# Fitting a nanobody to the iron-binding protein IscA

The starting design was a nanobody that sat with CDR2 against a helix of IscA and CDR3 along a neighbouring strand. Every structure and outcome here came from a prediction, not a lab measurement.

IscA sequence: MAITLTDTAAQRIRDFLDKRGKGIGLRLGVKPSGCSGMAYVMEFADELQDEDQVFEDKGVKLIIDPKSLLYLDGTELDYAKEGLNEGFKFNNPNEKDRCGCGESFTV

Starting nanobody: QLQLVESGGGLVQAGGSMRLSCAASGFTDIEPDGWHRQAPGKQRELVAKIFLGTPEYDDSVKGRFTISRDNTKNTVYLQMNSLKVEDTAVYYCAARDLDNLLRPDYWGQGTQVTVSS

Numbering is sequential along each chain, not an antibody scheme. The binder's Asp99 and Leu101 formed backbone hydrogen bonds with IscA's Phe44 and Met42, while its Phe51, Leu52 and Leu101 gathered around IscA's Phe16. All swaps were made in the binder, each candidate starting from the best design so far, called the reference.

## The strand edge and neighbouring helix

The first candidate put valine in place of Leu52, proline in place of Thr54, phenylalanine in place of Leu102 and tyrosine in place of Arg103. The CDR2 pair had touched IscA's Phe16, Lys19 and Phe44, and the CDR3 pair its Tyr40, Met42 and Glu103. With these swaps, we saw looser predicted binding. No reliable pose emerged to show which was responsible.

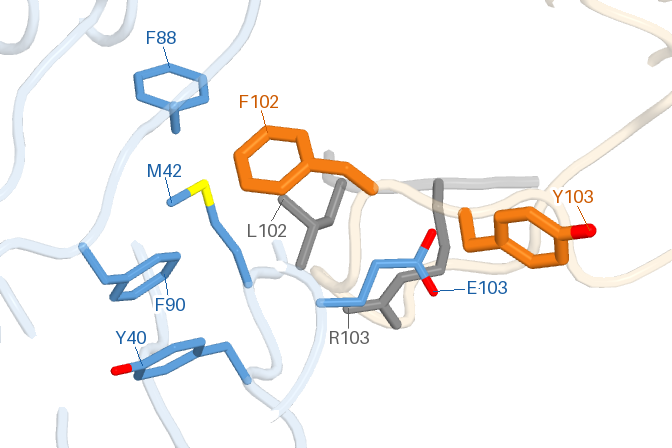
Phe102 and Tyr103 overlaid on the reference pose near IscA's Tyr40, Met42 and Glu103, with old side chains gray, new ones orange and target residues blue. In every panel, a dashed line is a polar contact in that particular model; only those that persist from model to model count as bonds in the text.

Next came asparagine in place of Leu52, threonine in place of Asp99 and tryptophan in place of Arg103. Leu52 had rested on the helix, while Asp99 and Arg103 had formed salt bridges with IscA's Arg20 and Glu103. Compared with the reference, this produced looser modelled binding. The placement was uncertain, but losing both charge pairs plausibly hurt.

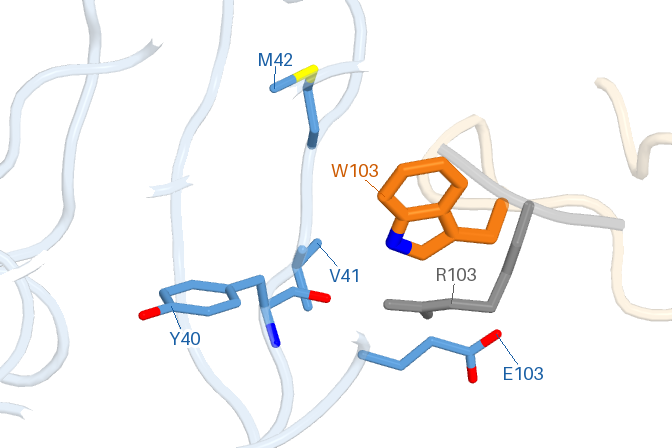
Trp103 overlaid near IscA's Tyr40 and Glu103.

Glutamate in place of Thr28 and phenylalanine in place of Asp29 changed CDR1 positions without steady contacts, alongside alanine in place of Arg103, the partner of IscA's Glu103. Predicted affinity was compromised, and the pose was unresolved. Losing Arg103 was a recurring suspect, though never tested alone.

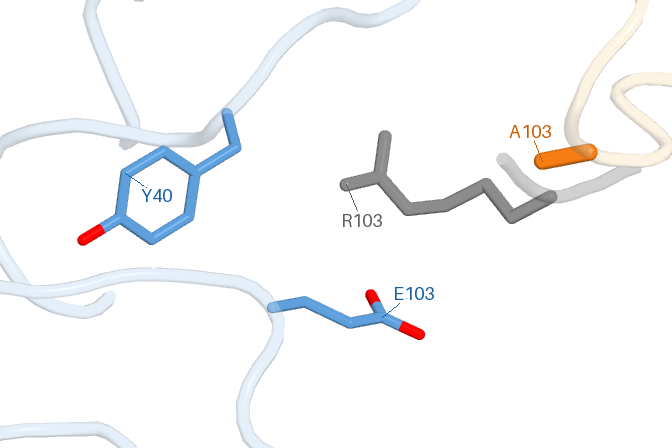
Ala103 overlaid near IscA's Tyr40 and Glu103.

Another candidate had asparagine in place of Lys49, valine in place of Glu56, proline in place of Asn100 and phenylalanine in place of Leu101. Lys49 had sat near IscA's Arg12, Glu56 had paired with it, and Asn100 had grazed the strand. Leu101 had nestled among IscA's Phe16, Leu26, Met42 and Phe44. The predicted call was reduced binding. Without a dependable pose, crowding by the larger ring remained a guess.

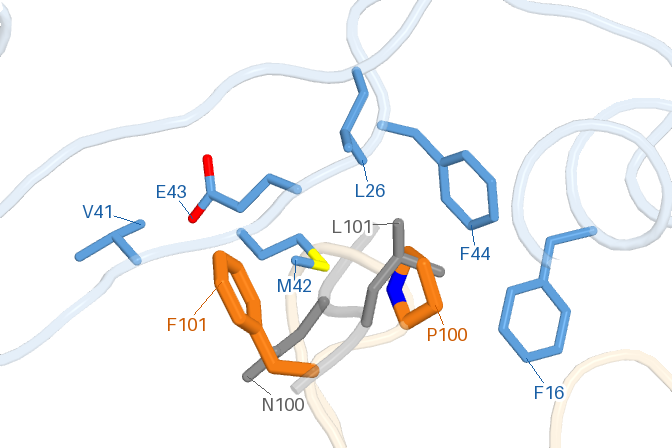
Phe101 and Pro100 overlaid near IscA's Phe16, Met42 and Phe44.

Phenylalanine in place of Leu101 returned with isoleucine in place of Leu52 and glutamate in place of Leu102. These leucines had covered hydrophobic surface from IscA's Phe16 to its Tyr40. On introducing the swaps, we saw looser computed binding. No clear pose formed, and a charge beside IscA's Met42 may have been costly to bury.

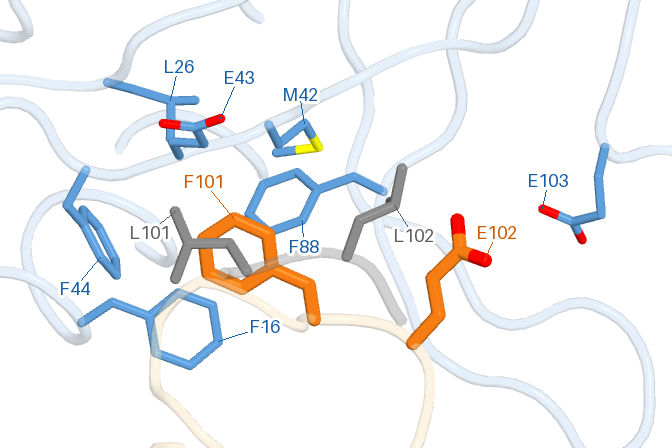
Phe101 and Glu102 with IscA's Phe16, Met42 and Phe88.

## The charged rim

Phenylalanine in place of Asp29, aspartate in place of Glu31, aspartate in place of Gly53 and arginine in place of Asn100 came together. Asn100 had brushed IscA's Met42 and Glu43, and the others had no steady partner. Against the reference, this produced far tighter predicted binding, and all four swaps were carried forward.

Phe29 now lay against IscA's Arg20 and Lys22, Asp31 formed a salt bridge with its Lys19, and Arg100 formed one with its Glu43. Asp53 stayed free. The pose also shifted, bringing the binder's Leu46 and Lys49 onto IscA's Leu84. Lys49 escaped the like charge of IscA's Arg12, though Glu56 lost its bridge there and Phe51 left IscA's Phe16. Better charge matching probably helped, but no single swap could be credited.

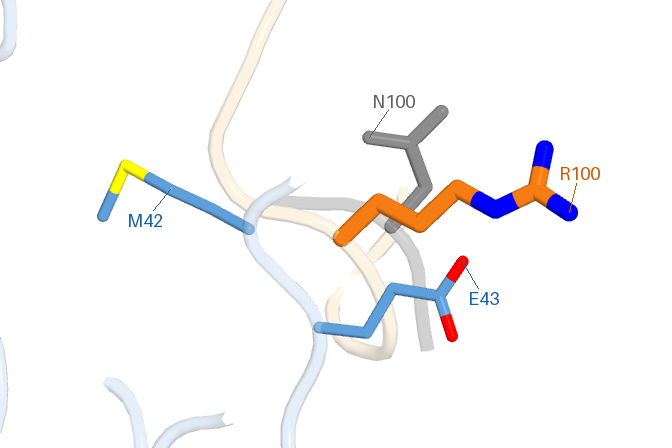
Arg100 with IscA's Met42 and Glu43.

The new reference received asparagine in place of Asp31, alanine in place of Lys49 and glycine in place of Asp58. Asp31 had paired with IscA's Lys19, Lys49 had held its Glu86 and Leu84 backbone, and Asp58 had grazed that leucine. Modelled affinity was severely compromised. There was no trustworthy pose, and removing the charged partners was a likely cause.

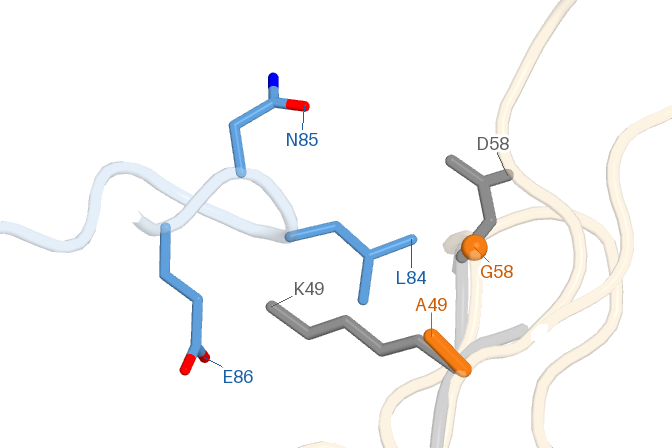
Ala49 and Gly58 overlaid near IscA's Leu84 and Glu86.

Then came glutamate in place of Asp31, aspartate in place of Phe51, aspartate in place of Leu98 and phenylalanine in place of Asp99. Phe51 had leaned on IscA's Glu86, and the others had engaged its Lys19 or Arg20. The prediction called for reduced binding.

Glu31 lost the bridge to IscA's Lys19, while Asp51 paired with its Arg12 but sat near the like-charged Glu86. Asp98 took over the bridge to IscA's Arg20, and Phe99 lay against that arginine, keeping its backbone bond. The binder's Arg96 and Leu102 lost aromatic contacts, so the new charge pairs apparently did not repay the losses.

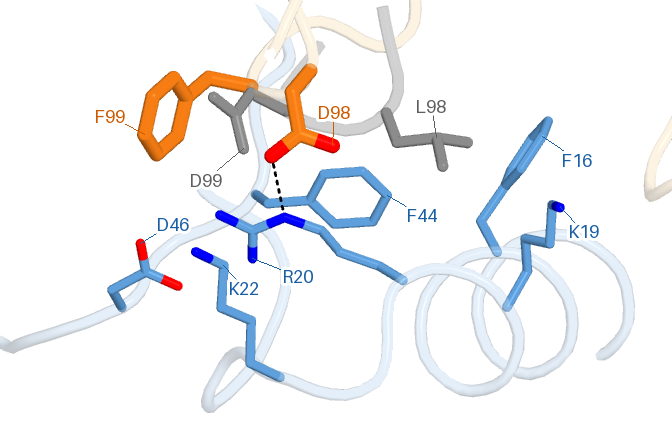
Phe99 and Asp98 with IscA's Lys19, Arg20 and Phe44.

The following candidate put tyrosine in place of Phe29, isoleucine in place of Asp58, glycine in place of Arg96 and tyrosine in place of Arg100. In order, the old residues had met IscA's Arg20 and Lys22, Leu84 (faintly), Phe16 and Glu43. Here we saw far looser predicted binding, with no settled pose. Lost packing and a lost salt bridge could both have contributed.

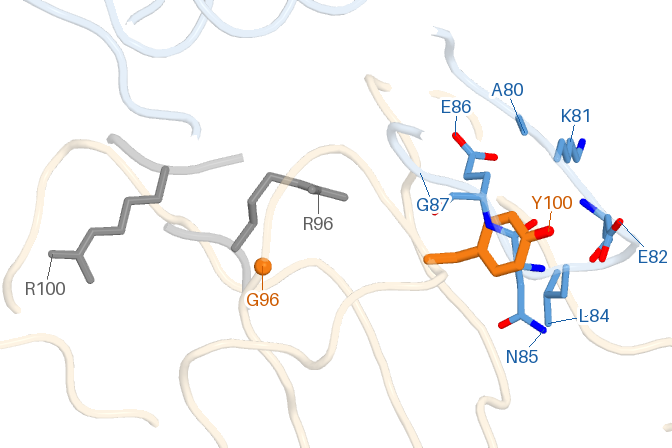
Tyr100 and Gly96 overlaid on the reference pose, with IscA's Lys81, Leu84 and Glu86.

## The hydrophobic patch around IscA's Phe16

Tryptophan in place of Phe29 and tyrosine in place of Lys49 altered the contacts with IscA's Arg20 and Glu86. They came with tyrosine in place of Leu101, which had sat among IscA's Phe16, Met42, Phe44 and Phe88. Relative to the reference, these produced much looser computed binding. The placement was unreliable, so excess bulk was only a possible explanation.

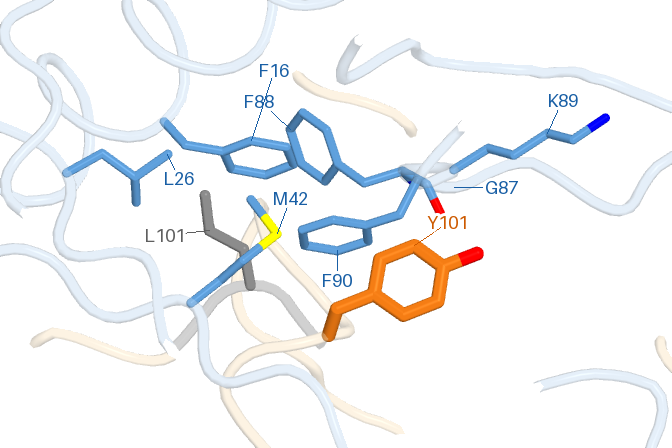
Tyr101 overlaid near IscA's Phe16, Met42 and Phe88.

Aspartate in place of Glu56, which had paired with IscA's Lys81 near its Glu86, accompanied proline in place of Leu101 in the patch. Predicted affinity was roughly conserved, and the reference stayed. Asp56 kept the bridge, shed the like-charge contact and touched IscA's Leu84. Pro101 kept the packing but, lacking an amide hydrogen, lost the backbone bond to IscA's Met42. Leu102 also left IscA's Tyr40 and Phe90, so gains and losses may have cancelled.

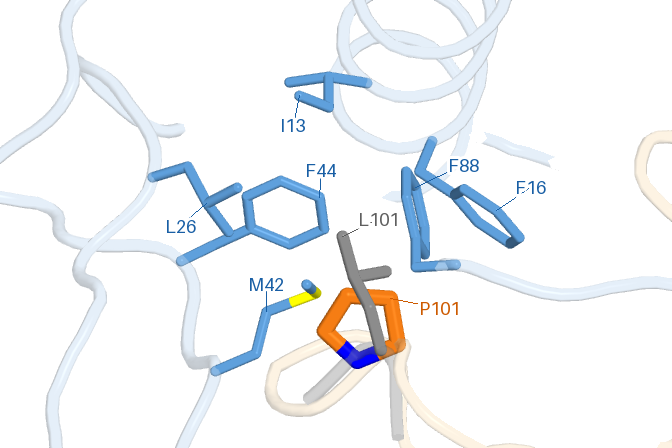
Pro101 with IscA's Phe16, Met42, Phe44 and Phe88.

Next were tryptophan in place of Phe29, serine in place of Lys49, tryptophan in place of Leu52 and alanine in place of Leu101. Leu52 had lain along IscA's Arg12, Asp15, Phe16 and Lys19, while the others held the rim and patch. The predicted call was sharply reduced binding, without a credible pose. Alanine may have underfilled the patch, and serine could not replace lysine's charge.

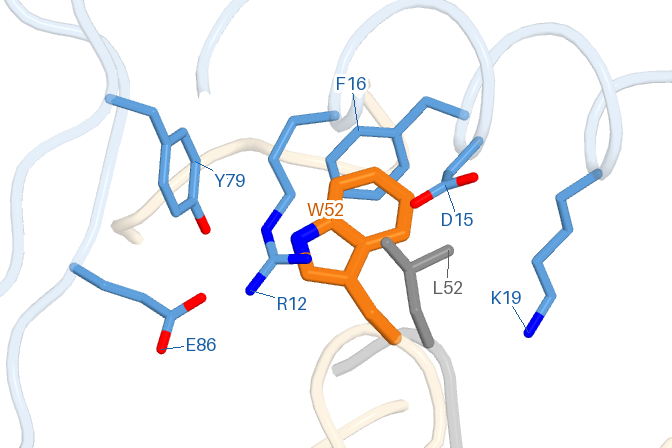
Trp52 overlaid near IscA's Arg12, Asp15, Phe16 and Lys19.

Aspartate in place of Glu56 and proline in place of Leu101 were tried again, now with isoleucine in place of Arg96, which had touched IscA's Phe16. We saw tighter predicted binding, and this became the reference.

Ile96 kept that contact, Phe51 moved onto IscA's Arg12, Asp15 and Phe16, and Leu52 left that ring. Since the other two swaps had been neutral together, isoleucine appeared decisive in this background. A compact hydrocarbon probably suited the aromatic surface better than a long, charged side chain.

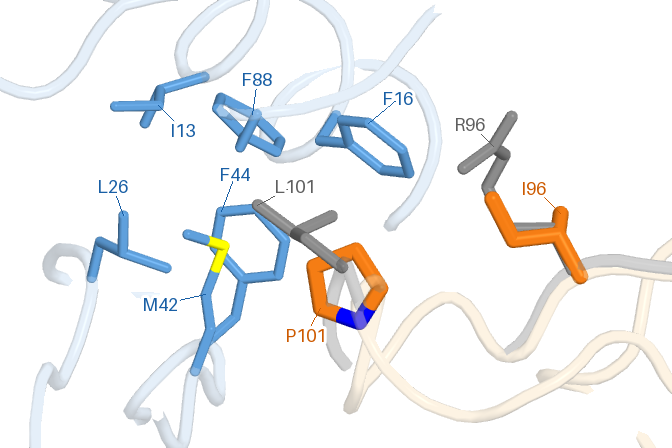
Pro101 and Ile96 with IscA's Phe16, Met42 and Phe44.

That design received proline in place of Asp58, leucine in place of Ile96, alanine in place of Pro101 and glutamate in place of Leu102. Asp58 had skimmed IscA's Leu84, Ile96 and Pro101 had covered the patch, and Leu102 had met IscA's Tyr40, Met42 and Phe90. Compared with the reference, modelled binding was far looser. No firm pose emerged, though glutamate at 102 again seemed ill suited to hydrophobic neighbours.

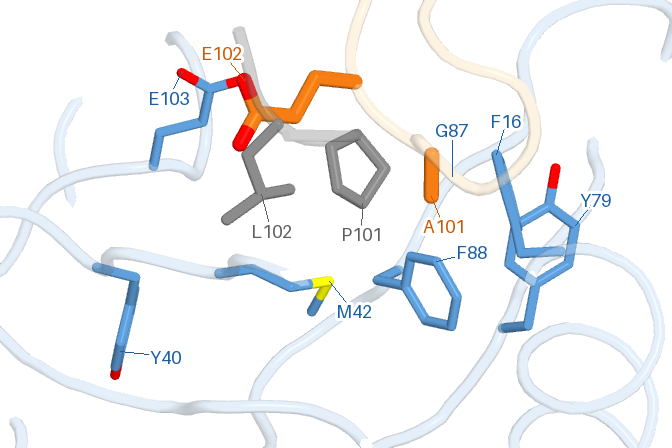
Glu102 and Ala101 overlaid near IscA's Phe16, Tyr40 and Met42.

## The flanks of the interface

Phenylalanine in place of Asp56 came with isoleucine in place of Leu98. Asp56 had bridged to IscA's Lys81, and Leu98 had touched its Phe16, Lys19 and Arg20. Expected affinity was badly compromised, and the pose was uncertain. The missing charge or the altered branching could have been responsible.

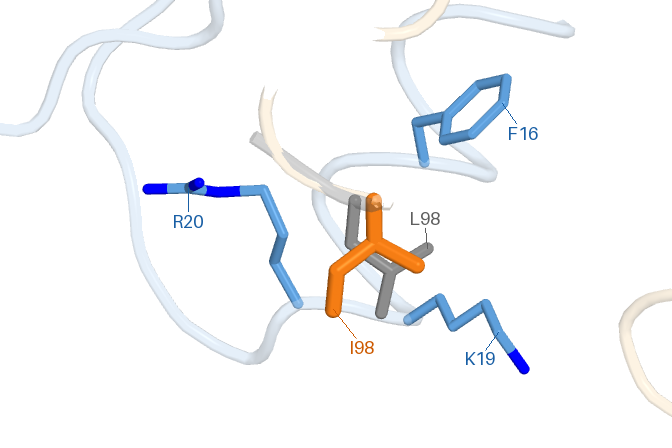
Ile98 with IscA's Phe16, Lys19 and Arg20.

Leucine in place of Asp56 and tyrosine in place of Leu102 changed the partners of IscA's Lys81 and Tyr40. The predicted call was greatly reduced binding, again with no dependable placement. Both hydrophobic swaps at 56 had accompanied large losses, suggesting that the acid mattered, although neither was isolated.

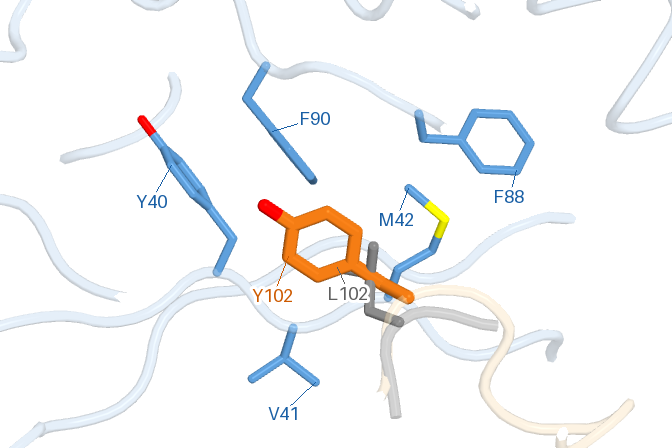
Tyr102 with IscA's Tyr40, Met42 and Phe90.

Threonine in place of Pro55 and proline in place of Asp105 changed residues without steady target contacts. With these we saw tighter predicted binding, and both were kept. Neither new residue engaged the target. Phe51 gained IscA's Lys19, while Phe29 left its Arg20 and Lys22. The contacts did not explain the gain, which may have reflected loop shape.

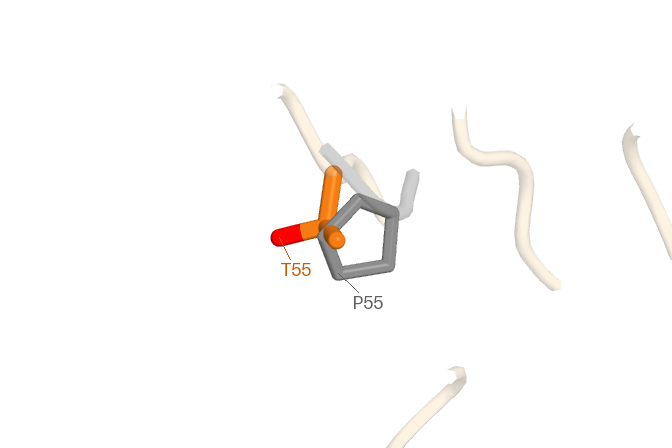
Thr55, with no target residue close enough to draw.

## The whole interface

That last candidate was the best overall. It was predicted to bind far better than the start, with moderate confidence in its modelled interface.

Final nanobody: QLQLVESGGGLVQAGGSMRLSCAASGFTFIDPDGWHRQAPGKQRELVAKIFLDTTDYDDSVKGRFTISRDNTKNTVYLQMNSLKVEDTAVYYCAAIDLDRPLRPPYWGQGTQVTVSS

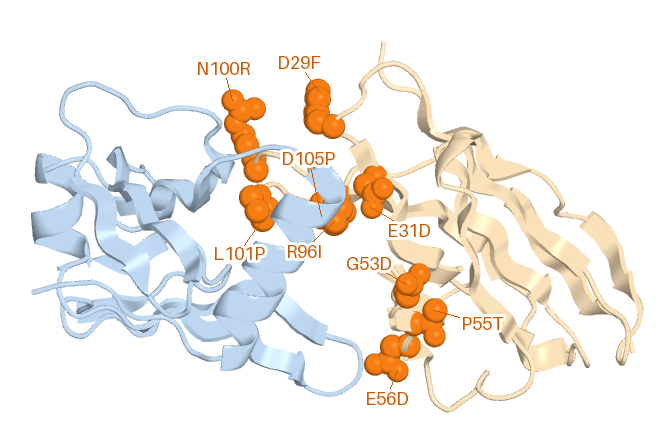
The final complex, with IscA pale blue, the nanobody pale orange and side chains that differ from the start as orange spheres.

The predictions favored a hydrophobic centre, with the binder's Phe51, Ile96, Leu98 and Pro101 around IscA's Phe16, Leu52 along the helix, and Leu102 on IscA's Tyr40, Met42 and Phe90. Position 101 accommodated leucine or proline. Around that centre they favored complementary charges: acids at binder positions 31, 56 and 99 for IscA's Lys19, Lys81 and Arg20, and bases at 49 and 100 for its Glu86 and Glu43. Packing on IscA's Leu84 and a backbone bond to its Phe44 completed the site.

They disfavored candidates with aromatics or alanine at 101, glutamate or aromatics at 102, or uncharged replacements for those salt bridges. Because swaps always came in groups, these were trends rather than rules for single residues.